# Nanobody variants against a nitrogenase-associated protein

The target was a bacterial nitrogenase-associated protein, possibly a single domain of it. Its site combined a partly hydrophobic helical surface with neighbouring acidic loops.

Target sequence: MANVIFYEKPGCINNTKQKALLLEAGHQVDARSLLTTPWTPETLRPFFGCLPVAQWFNPTAPRVKSGEILPSELDEETALALMIAEPILIRRPLIQVDDIFKVGFDRENIKMWIGLNSAETTSQDLETCPRTM

Starting nanobody (VHH): EVQLVESGGGLVQPGGSLTLSCAASGFTSSSTFSAWYRQAPGKKRELVAAITNYGNTGLMDSVKGRFTISRDNAKNSVYLQMNSLRAEDTAVYYCARLRLGGRNKLSWGQGTLVTVSS

Backbone model:
Amino acid sequence: MANVIFYEKPGCINNTKQKALLLEAGHQVDARSLLTTPWTPETLRPFFGCLPVAQWFNPTAPRVKSGEILPSELDEETALALMIAEPILIRRPLIQVDDIFKVGFDRENIKMWIGLNSAETTSQDLETCPRTM
Amino acid sequence: EVQLVESGGGLVQPGGSLTLSCAASGFTSSSTFSAWYRQAPGKKRELVAAITNYGNTGLMDSVKGRFTISRDNAKNSVYLQMNSLRAEDTAVYYCARLRLGGRNKLSWGQGTLVTVSS
């Protein structure tokens, strides 16, 4: 059982399913709005770890889908600056347990990290919200 | 051939105010993102404030309530209003813009020095 700080887009169906998986595993979930959190480069950067900058972005965000923003061409400094001005660009969810920070919801990774119930063998993408196309 | 030019820097006493301007030559008003960065001597460059073409803004915590970023598309300019200046705000301030269409790379100005000293 862990105390999970879960940064979400309120109303996102996939984030709701992800929270349900955490609750069913017996964790406590402190859900916070990613969109209204007053991010700084220092508070946001830890969630991305060693991931390439391209993997920090929400692929369903309108300006990413349209090609106006090309995450693969951004450096870290530019990416963080964009995300602070426009939080919808941030890949969801952001998850913190104690001093460990992660981005995205990979069932195997979360299971190995803090535990989930028996794996549901669905291939559904739990990181993108169907309504944010 | 495309240039960002900062202006408005100078020497100011603590508690004072300055307005920095960033004008673009050759740029269209369709940039998706504009920002002010600063670099103090011996320190890494840091983001100060950012504004999107939709008007969403972000500011670093240490300047919230004191600095305001704005843009004027008709003048192809971005502004940083700096109030209640402190000695730790002393730095070279750089304007940056992200262009639409193609590469997602920032274009940088050459910088304008702000010195806050009694």
């Amino acid at each position: 059982m862990a105390n999970v700080i879960f940064y979400e887009k309120p109303g996102c169906i996939n984030n709701t399913k992800q929270k349900a998986l955490l609750l069913e595993a017996g964790h406590q979930v402190d859900a916070r709005s990613l969109l209204t959190t007053p991010w700084t480069p220092e508070t946001l950067r830890p969630f991305f770890g060693c991931l390439p900058v391209a993997q920090w972005f929400n692929p369903t965000a309108p300006r990413v889908k349209s090609g106006e923003i090309l995450p693969s061409e951004l450096d870290e400094e530019t990416a963080l600056a964009l995300m602070i001005a426009e939080p919808i660009l941030i890949r969801r969810p952001l998850i913190q347990v104690d001093d460990i920070f992660k981005v995205g919801f990979d069932r195997e990774n979360i299971k190995m990290w803090i535990g989930l119930n028996s794996a549901e063998t669905t291939s559904q993408d739990l990181e993108t919200c169907p309504r944010t196309m | 051939e495309v240039q960002l030019v900062e202006s408005g820097g100078g020497l100011v006493q603590p508690g004072g105010s300055l307005t920095l301007s960033c004008a673009a030559s050759g740029f269209t008003s369709s940039s998706t993102f504009s920002a002010w960065y600063r670099q103090a001597p011996g320190k890494k460059r840091e983001l100060v404030a950012a504004i999107t073409n939709y008007g969403n803004t972000g500011l670093m915590d240490s300047v919230k309530g004191r600095f305001t970023i704005s843009r004027d598309n008709a003048k192809n300019s971005v502004y940083l209003q700096m109030n209640s200046l402190r000695a730790e705000d002393t730095a070279v301030y750089y304007c940056a813009r992200l262009r639409l269409g193609g590469r997602n790379k920032l274009s940088w100005g050459q910088g304008t020095l702000v010195t806050v000293s009694s």

All structures and binding changes were computed, and none was checked by experiment. Numbering runs sequentially along each chain and follows no antibody scheme.

## p.Gly102Pro

Binder Gly102, in CDR3, grazed target Leu70 and Glu73. With proline there, the binder was predicted to underperform the starting design. No reliable pose emerged, but proline may have restricted a backbone that needed glycine's freedom.

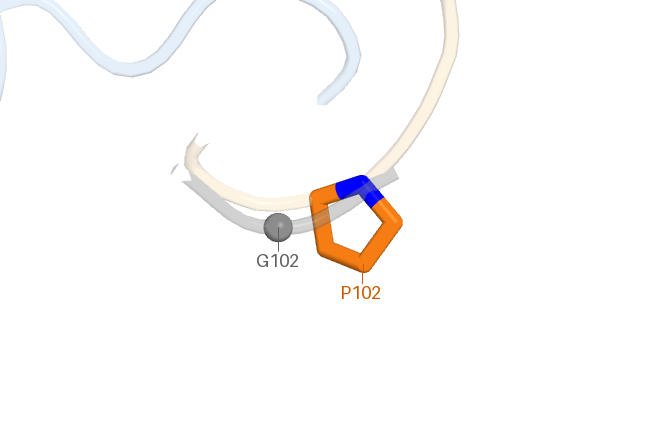
The p.Gly102Pro swap, old residue gray and new orange, with no target residue (blue in close-ups) near enough to draw. In every panel, a dashed line is a polar contact in that particular model; the text counts only contacts that most of the models share.

## p.Asn104Leu

In CDR3, Asn104 lay against target Ile69, Leu70 and Leu74 and hydrogen-bonded to the Leu70 backbone. Predicted binding by the leucine candidate trailed that of the starting design. Its placement was uncertain, though a side chain unable to hydrogen-bond plausibly suited this loop less well.

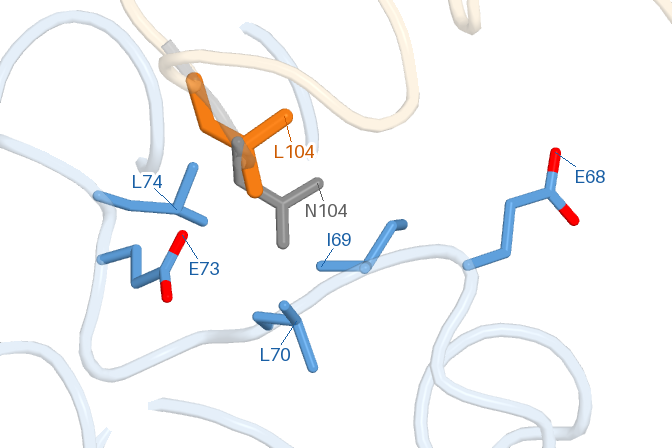
The p.Asn104Leu swap beside target Ile69, Leu70, Glu73 and Leu74.

## p.Leu100Val

Leu100, also in CDR3, made slight contact with target Glu68. Set against the starting design, the valine candidate showed inferior computed binding. It could not be placed reliably, so contacts offered no explanation.

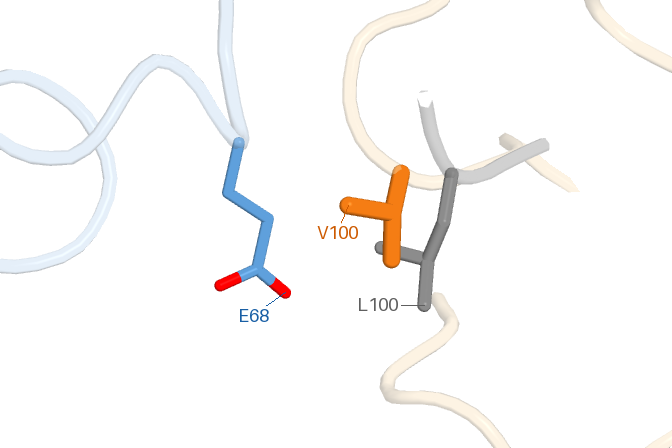
The p.Leu100Val swap near target Glu68.

## p.Phe33Leu

Phe33 in CDR1 rested on the target's helical Ala81 and Leu82. The leucine candidate was predicted to bind better and became the best design so far.

Leu33 kept both contacts. Binder Leu47 reached target Ile84, binder Tyr54 hydrogen-bonded to target Glu68, and binder Asn104 traded its bond to the target's Leu70 backbone for one to Glu73. A smaller hydrophobic side chain probably let the surrounding surfaces settle together.

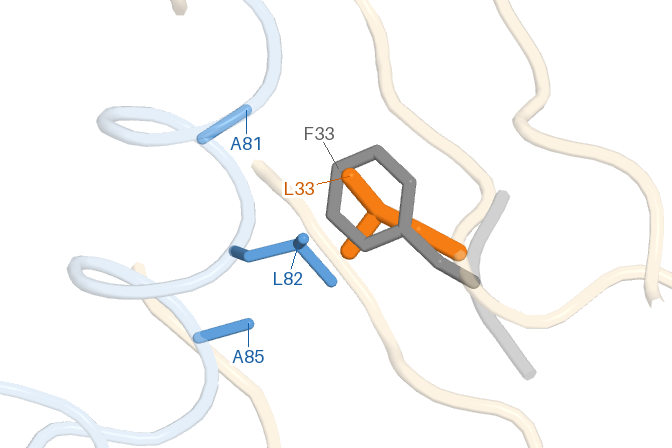
The p.Phe33Leu swap with target Ala81, Leu82 and Ala85.

## p.Leu106Gly

Leu106 in CDR3 leaned on target Thr78. Swapping it for glycine pushed predicted binding upward, and the change was carried forward with Leu33.

Gly106 made no steady contact, but framework Met60 now met target Thr40, Pro41 and Ile84. Binder Leu98 left target Leu82, and binder Asn104 left target Glu73. Removing bulk may have let the nanobody shift and engage more of its framework.

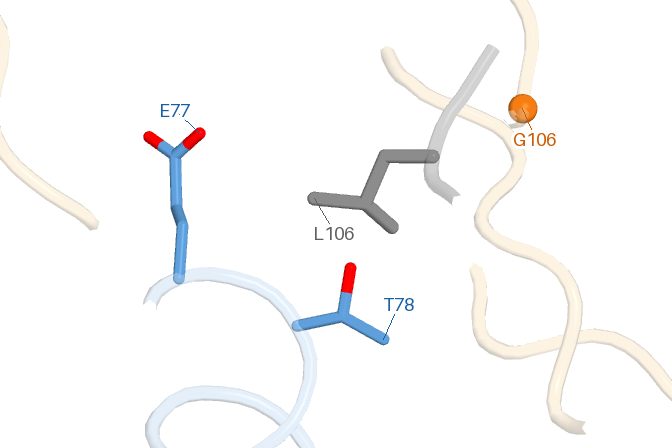
The p.Leu106Gly swap beside target Glu77 and Thr78.

## p.Asn56Tyr

Asn56 in CDR2 brushed target Ala85 and Glu86. As long as it carried tyrosine there, the binder was expected to underperform the best design so far. Tyr56 lay against target Glu86, while binder Met60 lost target Ile84. A ring against an acidic loop residue was probably poor compensation for that hydrophobic contact.

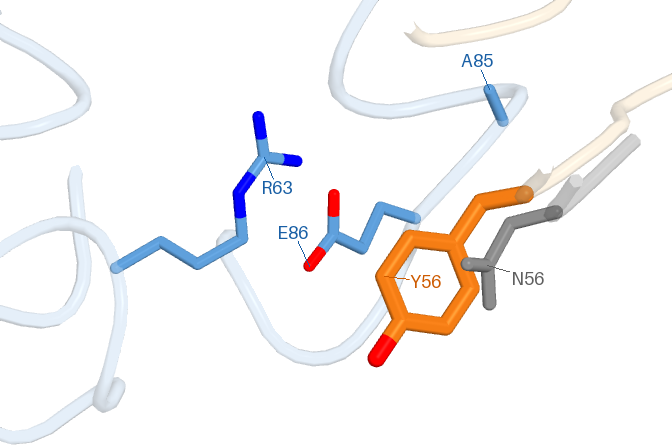
The p.Asn56Tyr swap with target Arg63, Ala85 and Glu86.

## p.Asn56Trp

The same Asn56, at the edge of target Ala85 and Glu86, became tryptophan. Modelled binding fell far behind that of the best design so far. Binder Trp56 and Tyr54 both met target Glu86, the latter with a hydrogen bond. However, the bonds from binder Asn53 to target Arg63 and from Tyr54 to target Glu68 disappeared, suggesting that the larger ring displaced CDR2.

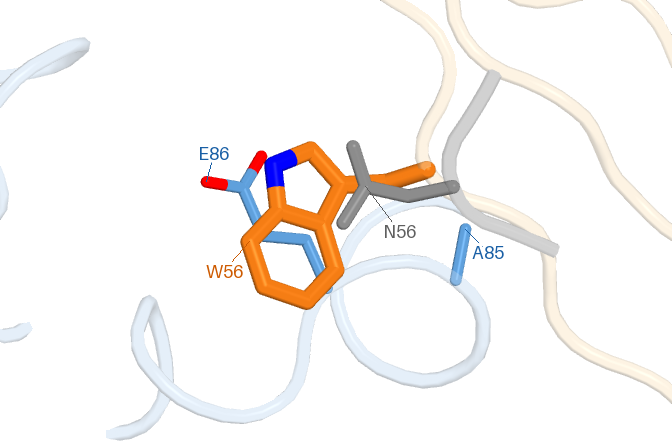
The p.Asn56Trp swap near target Ala85 and Glu86.

## p.Leu33Trp

Tryptophan replaced binder Leu33, which covered target Ala81 and Leu82. Compared with the best design so far, this candidate's predicted binding was far inferior. No dependable pose was found. Since leucine had also beaten phenylalanine, the space over this helix was probably too tight for a double ring.

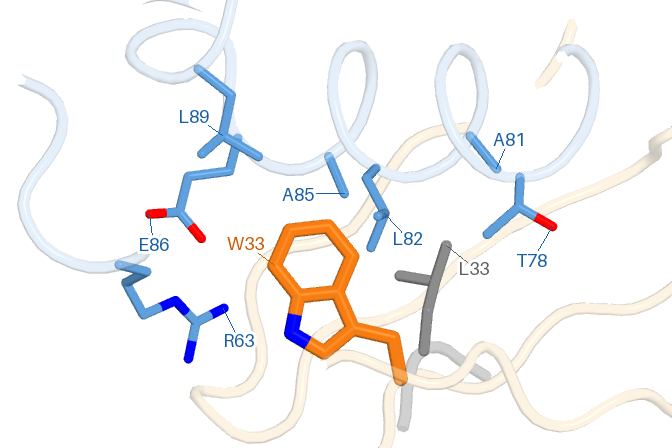
The p.Leu33Trp swap among target residues including Thr78, Ala81, Leu82 and Ala85.

## p.Thr52Arg

Thr52 in CDR2 lightly touched target Arg63, Leu82, Ala85 and Glu86. The arginine candidate was predicted to bind far worse than the best design so far. Its pose was unresolved, but the long, positive side chain may have crowded the helix or repelled target Arg63.

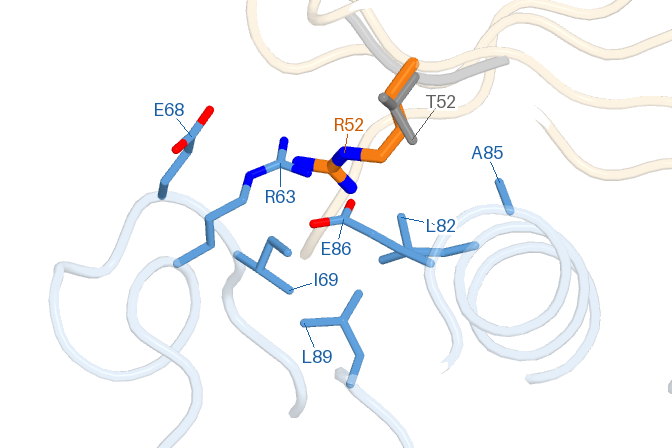
The p.Thr52Arg swap laid onto the earlier design's pose, near target Arg63, Leu82, Ala85 and Glu86.

## p.Gly58Leu

Gly58 in CDR2 skimmed target Ile84 and Ala85. Leucine here pushed computed binding sharply downward from the best design so far. The complex could not be modelled with confidence. Glycine's lack of a side chain may have been what allowed a close approach to the helix.

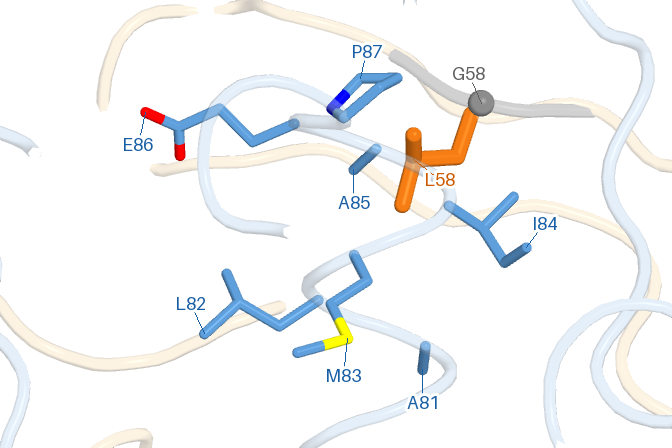
The p.Gly58Leu swap laid onto the earlier design's pose, facing target Ala81 through Pro87.

## p.Gly58Glu

Binder Gly58, just within reach of target Ile84 and Ala85, next became glutamate. With this swap included, the binder was predicted to fall far short of the best design so far. Again no reliable pose emerged. Similar results for charged and hydrophobic replacements pointed to a shortage of room.

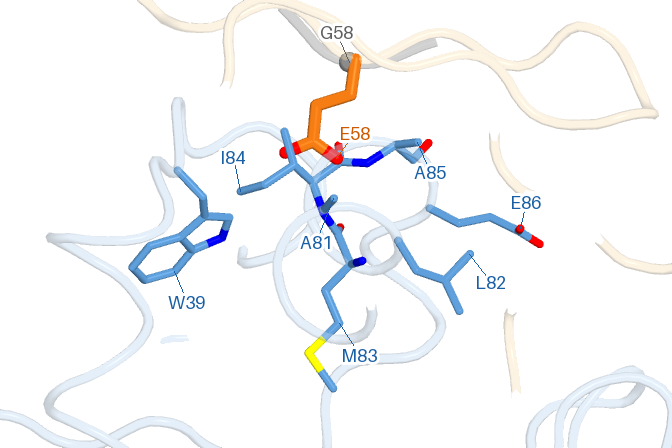
The p.Gly58Glu swap laid onto the earlier design's pose, with target Trp39 and Ala81 through Glu86.

## p.Thr52Asn

Asparagine replaced binder Thr52, a loose neighbour of target Arg63, Leu82, Ala85 and Glu86. Predicted binding trailed that of the best design so far by a wide margin.

Asn52 hydrogen-bonded to target Glu86, and binder Lys64 reached target Pro38. Meanwhile, binder Asn53 lost its bond to target Arg63, and binder Met60 left target Thr40 and Pro41. Like arginine, asparagine extends further than threonine and may have disturbed how CDR2 was seated.

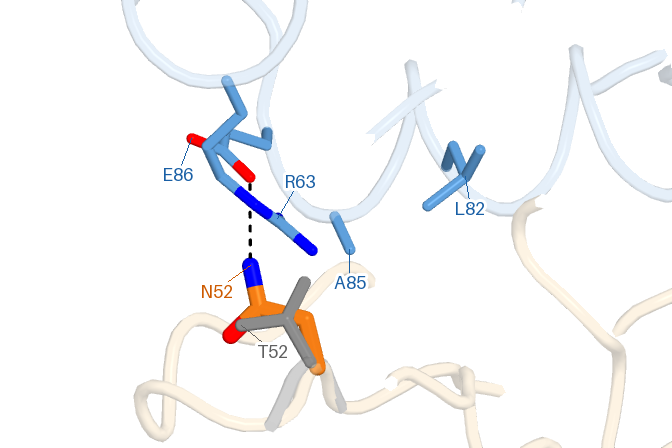
The p.Thr52Asn swap with target Arg63, Leu82, Ala85 and Glu86.

## p.Leu98Ser

Leu98 in CDR3 by now rested against target Thr78. Set against the best design so far, the serine candidate showed far superior predicted binding, and the swap was kept alongside Leu33 and Gly106.

Ser98 still touched target Thr78 and added a hydrogen bond to it. Binder Ser31 and the backbone of binder Gly101 both bonded to the target's Glu68 backbone, and binder Ala50 met target Ala81, although binder Gly102 lost a backbone bond to target Glu73. A small hydroxyl side chain likely matched the polar threonine and let the loops close in.

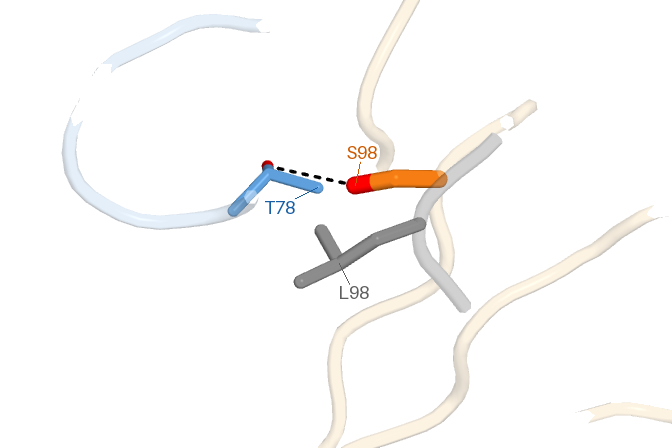
The p.Leu98Ser swap beside target Thr78.

## p.Leu33Trp alongside Ser98

Binder Leu33, still on target Ala81 and Leu82, was swapped for tryptophan in this new setting. The candidate was predicted to bind far worse than the best design so far. It again lacked a trustworthy pose, suggesting that Ser98 had opened no room for the ring.

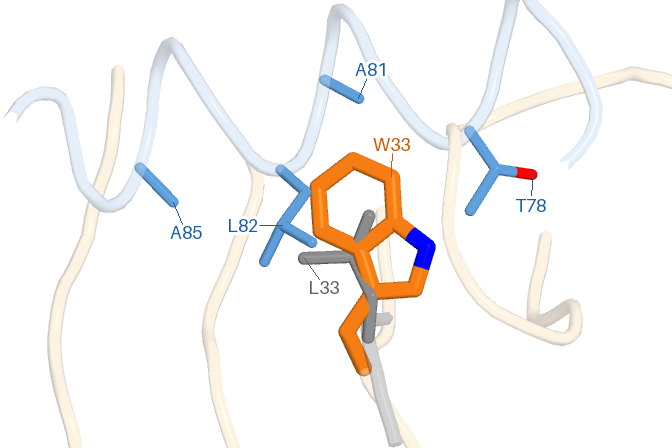
The p.Leu33Trp swap laid onto the earlier design's pose, with target Thr78, Ala81, Leu82 and Ala85.

## p.Asn104Asp

At this stage, binder Asn104 hydrogen-bonded to target Thr78. Aspartate moved predicted binding essentially nowhere, and the best design so far kept asparagine. Asp104 lost that bond and only grazed target Glu73. The bond may have mattered little once binder Ser98 also engaged Thr78, and aspartate preserved a small, polar shape.

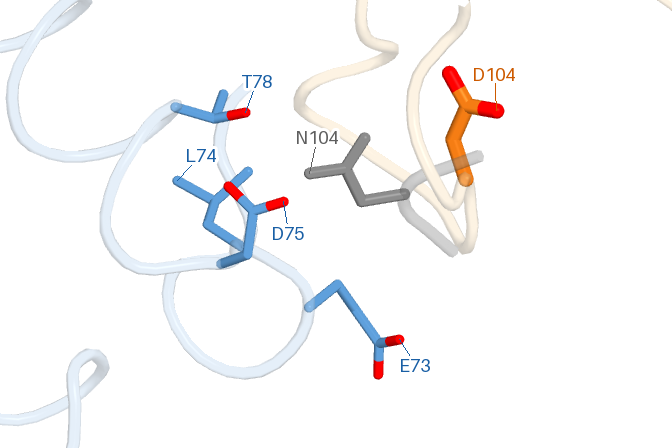
The p.Asn104Asp swap near target Glu73, Leu74, Asp75 and Thr78.

## p.Leu33Phe

Binder Leu33, over target Ala81 and Leu82, was returned to phenylalanine. With the ring restored, the binder was expected to underperform the best design so far. Phe33 kept both contacts and added target Thr78, but binder Ser98 lost its bond to that residue. Binder Ser31 also lost its bond to the target's Glu68 backbone, and binder Asn56 left target Glu86. The extra bulk probably pushed these neighbours out of position.

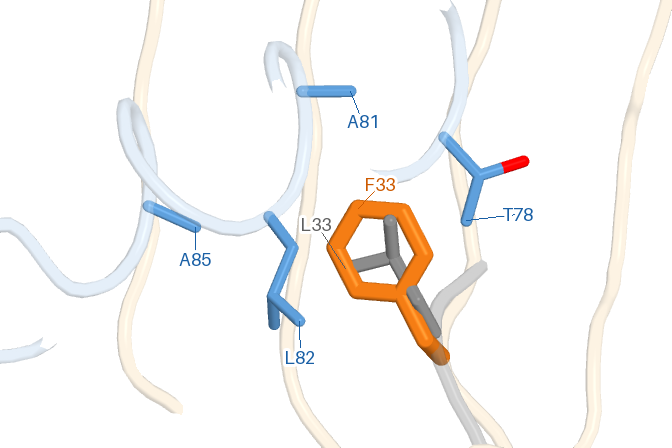
The p.Leu33Phe swap with target Thr78, Ala81, Leu82 and Ala85.

## p.Phe33Leu, p.Leu98Ser and p.Leu106Gly together

The best design overall carried these three swaps. It had a confidently modelled interface and was predicted to bind far better than the start.

Final sequence: EVQLVESGGGLVQPGGSLTLSCAASGFTSSSTLSAWYRQAPGKKRELVAAITNYGNTGLMDSVKGRFTISRDNAKNSVYLQMNSLRAEDTAVYYCARSRLGGRNKGSWGQGTLVTVSS

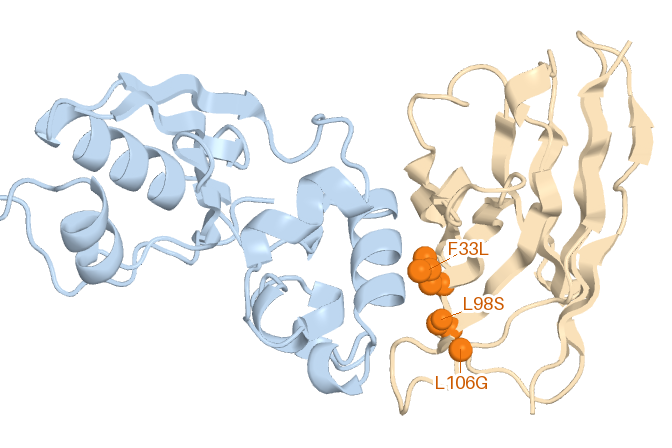
The final complex, target pale blue and binder pale orange, with side chains that differ from the start as orange spheres.

## What the predictions favored

The predictions favored modest hydrophobic side chains over the target's helical Ala81, Leu82 and Ile84, supplied by binder Leu33, Leu47, Ala50, Met60 and Leu100. Target Thr78 was better served by a small hydrogen-bonding serine at binder position 98, with glycine at 106, than by leucine at either.

Around this core, framework Arg45 formed a salt bridge with target Glu77, which binder Tyr37 and Trp108 also touched. Binder Tyr54 lay against target Arg63 and bonded to target Glu86. Binder Ser31, Leu100 and Gly101 held the target's loop backbone at Glu68 and Leu70. Most of these positions were never varied, so their roles rested on the modelled structure alone.

On the binder, the predictions favored keeping Thr52, Gly58, Leu100 and Gly102, with a small polar residue at 104. They disfavored aromatic rings at 33 and 56, longer side chains at 52 and added bulk at 58. Where a larger residue gained a contact of its own, it generally cost others nearby.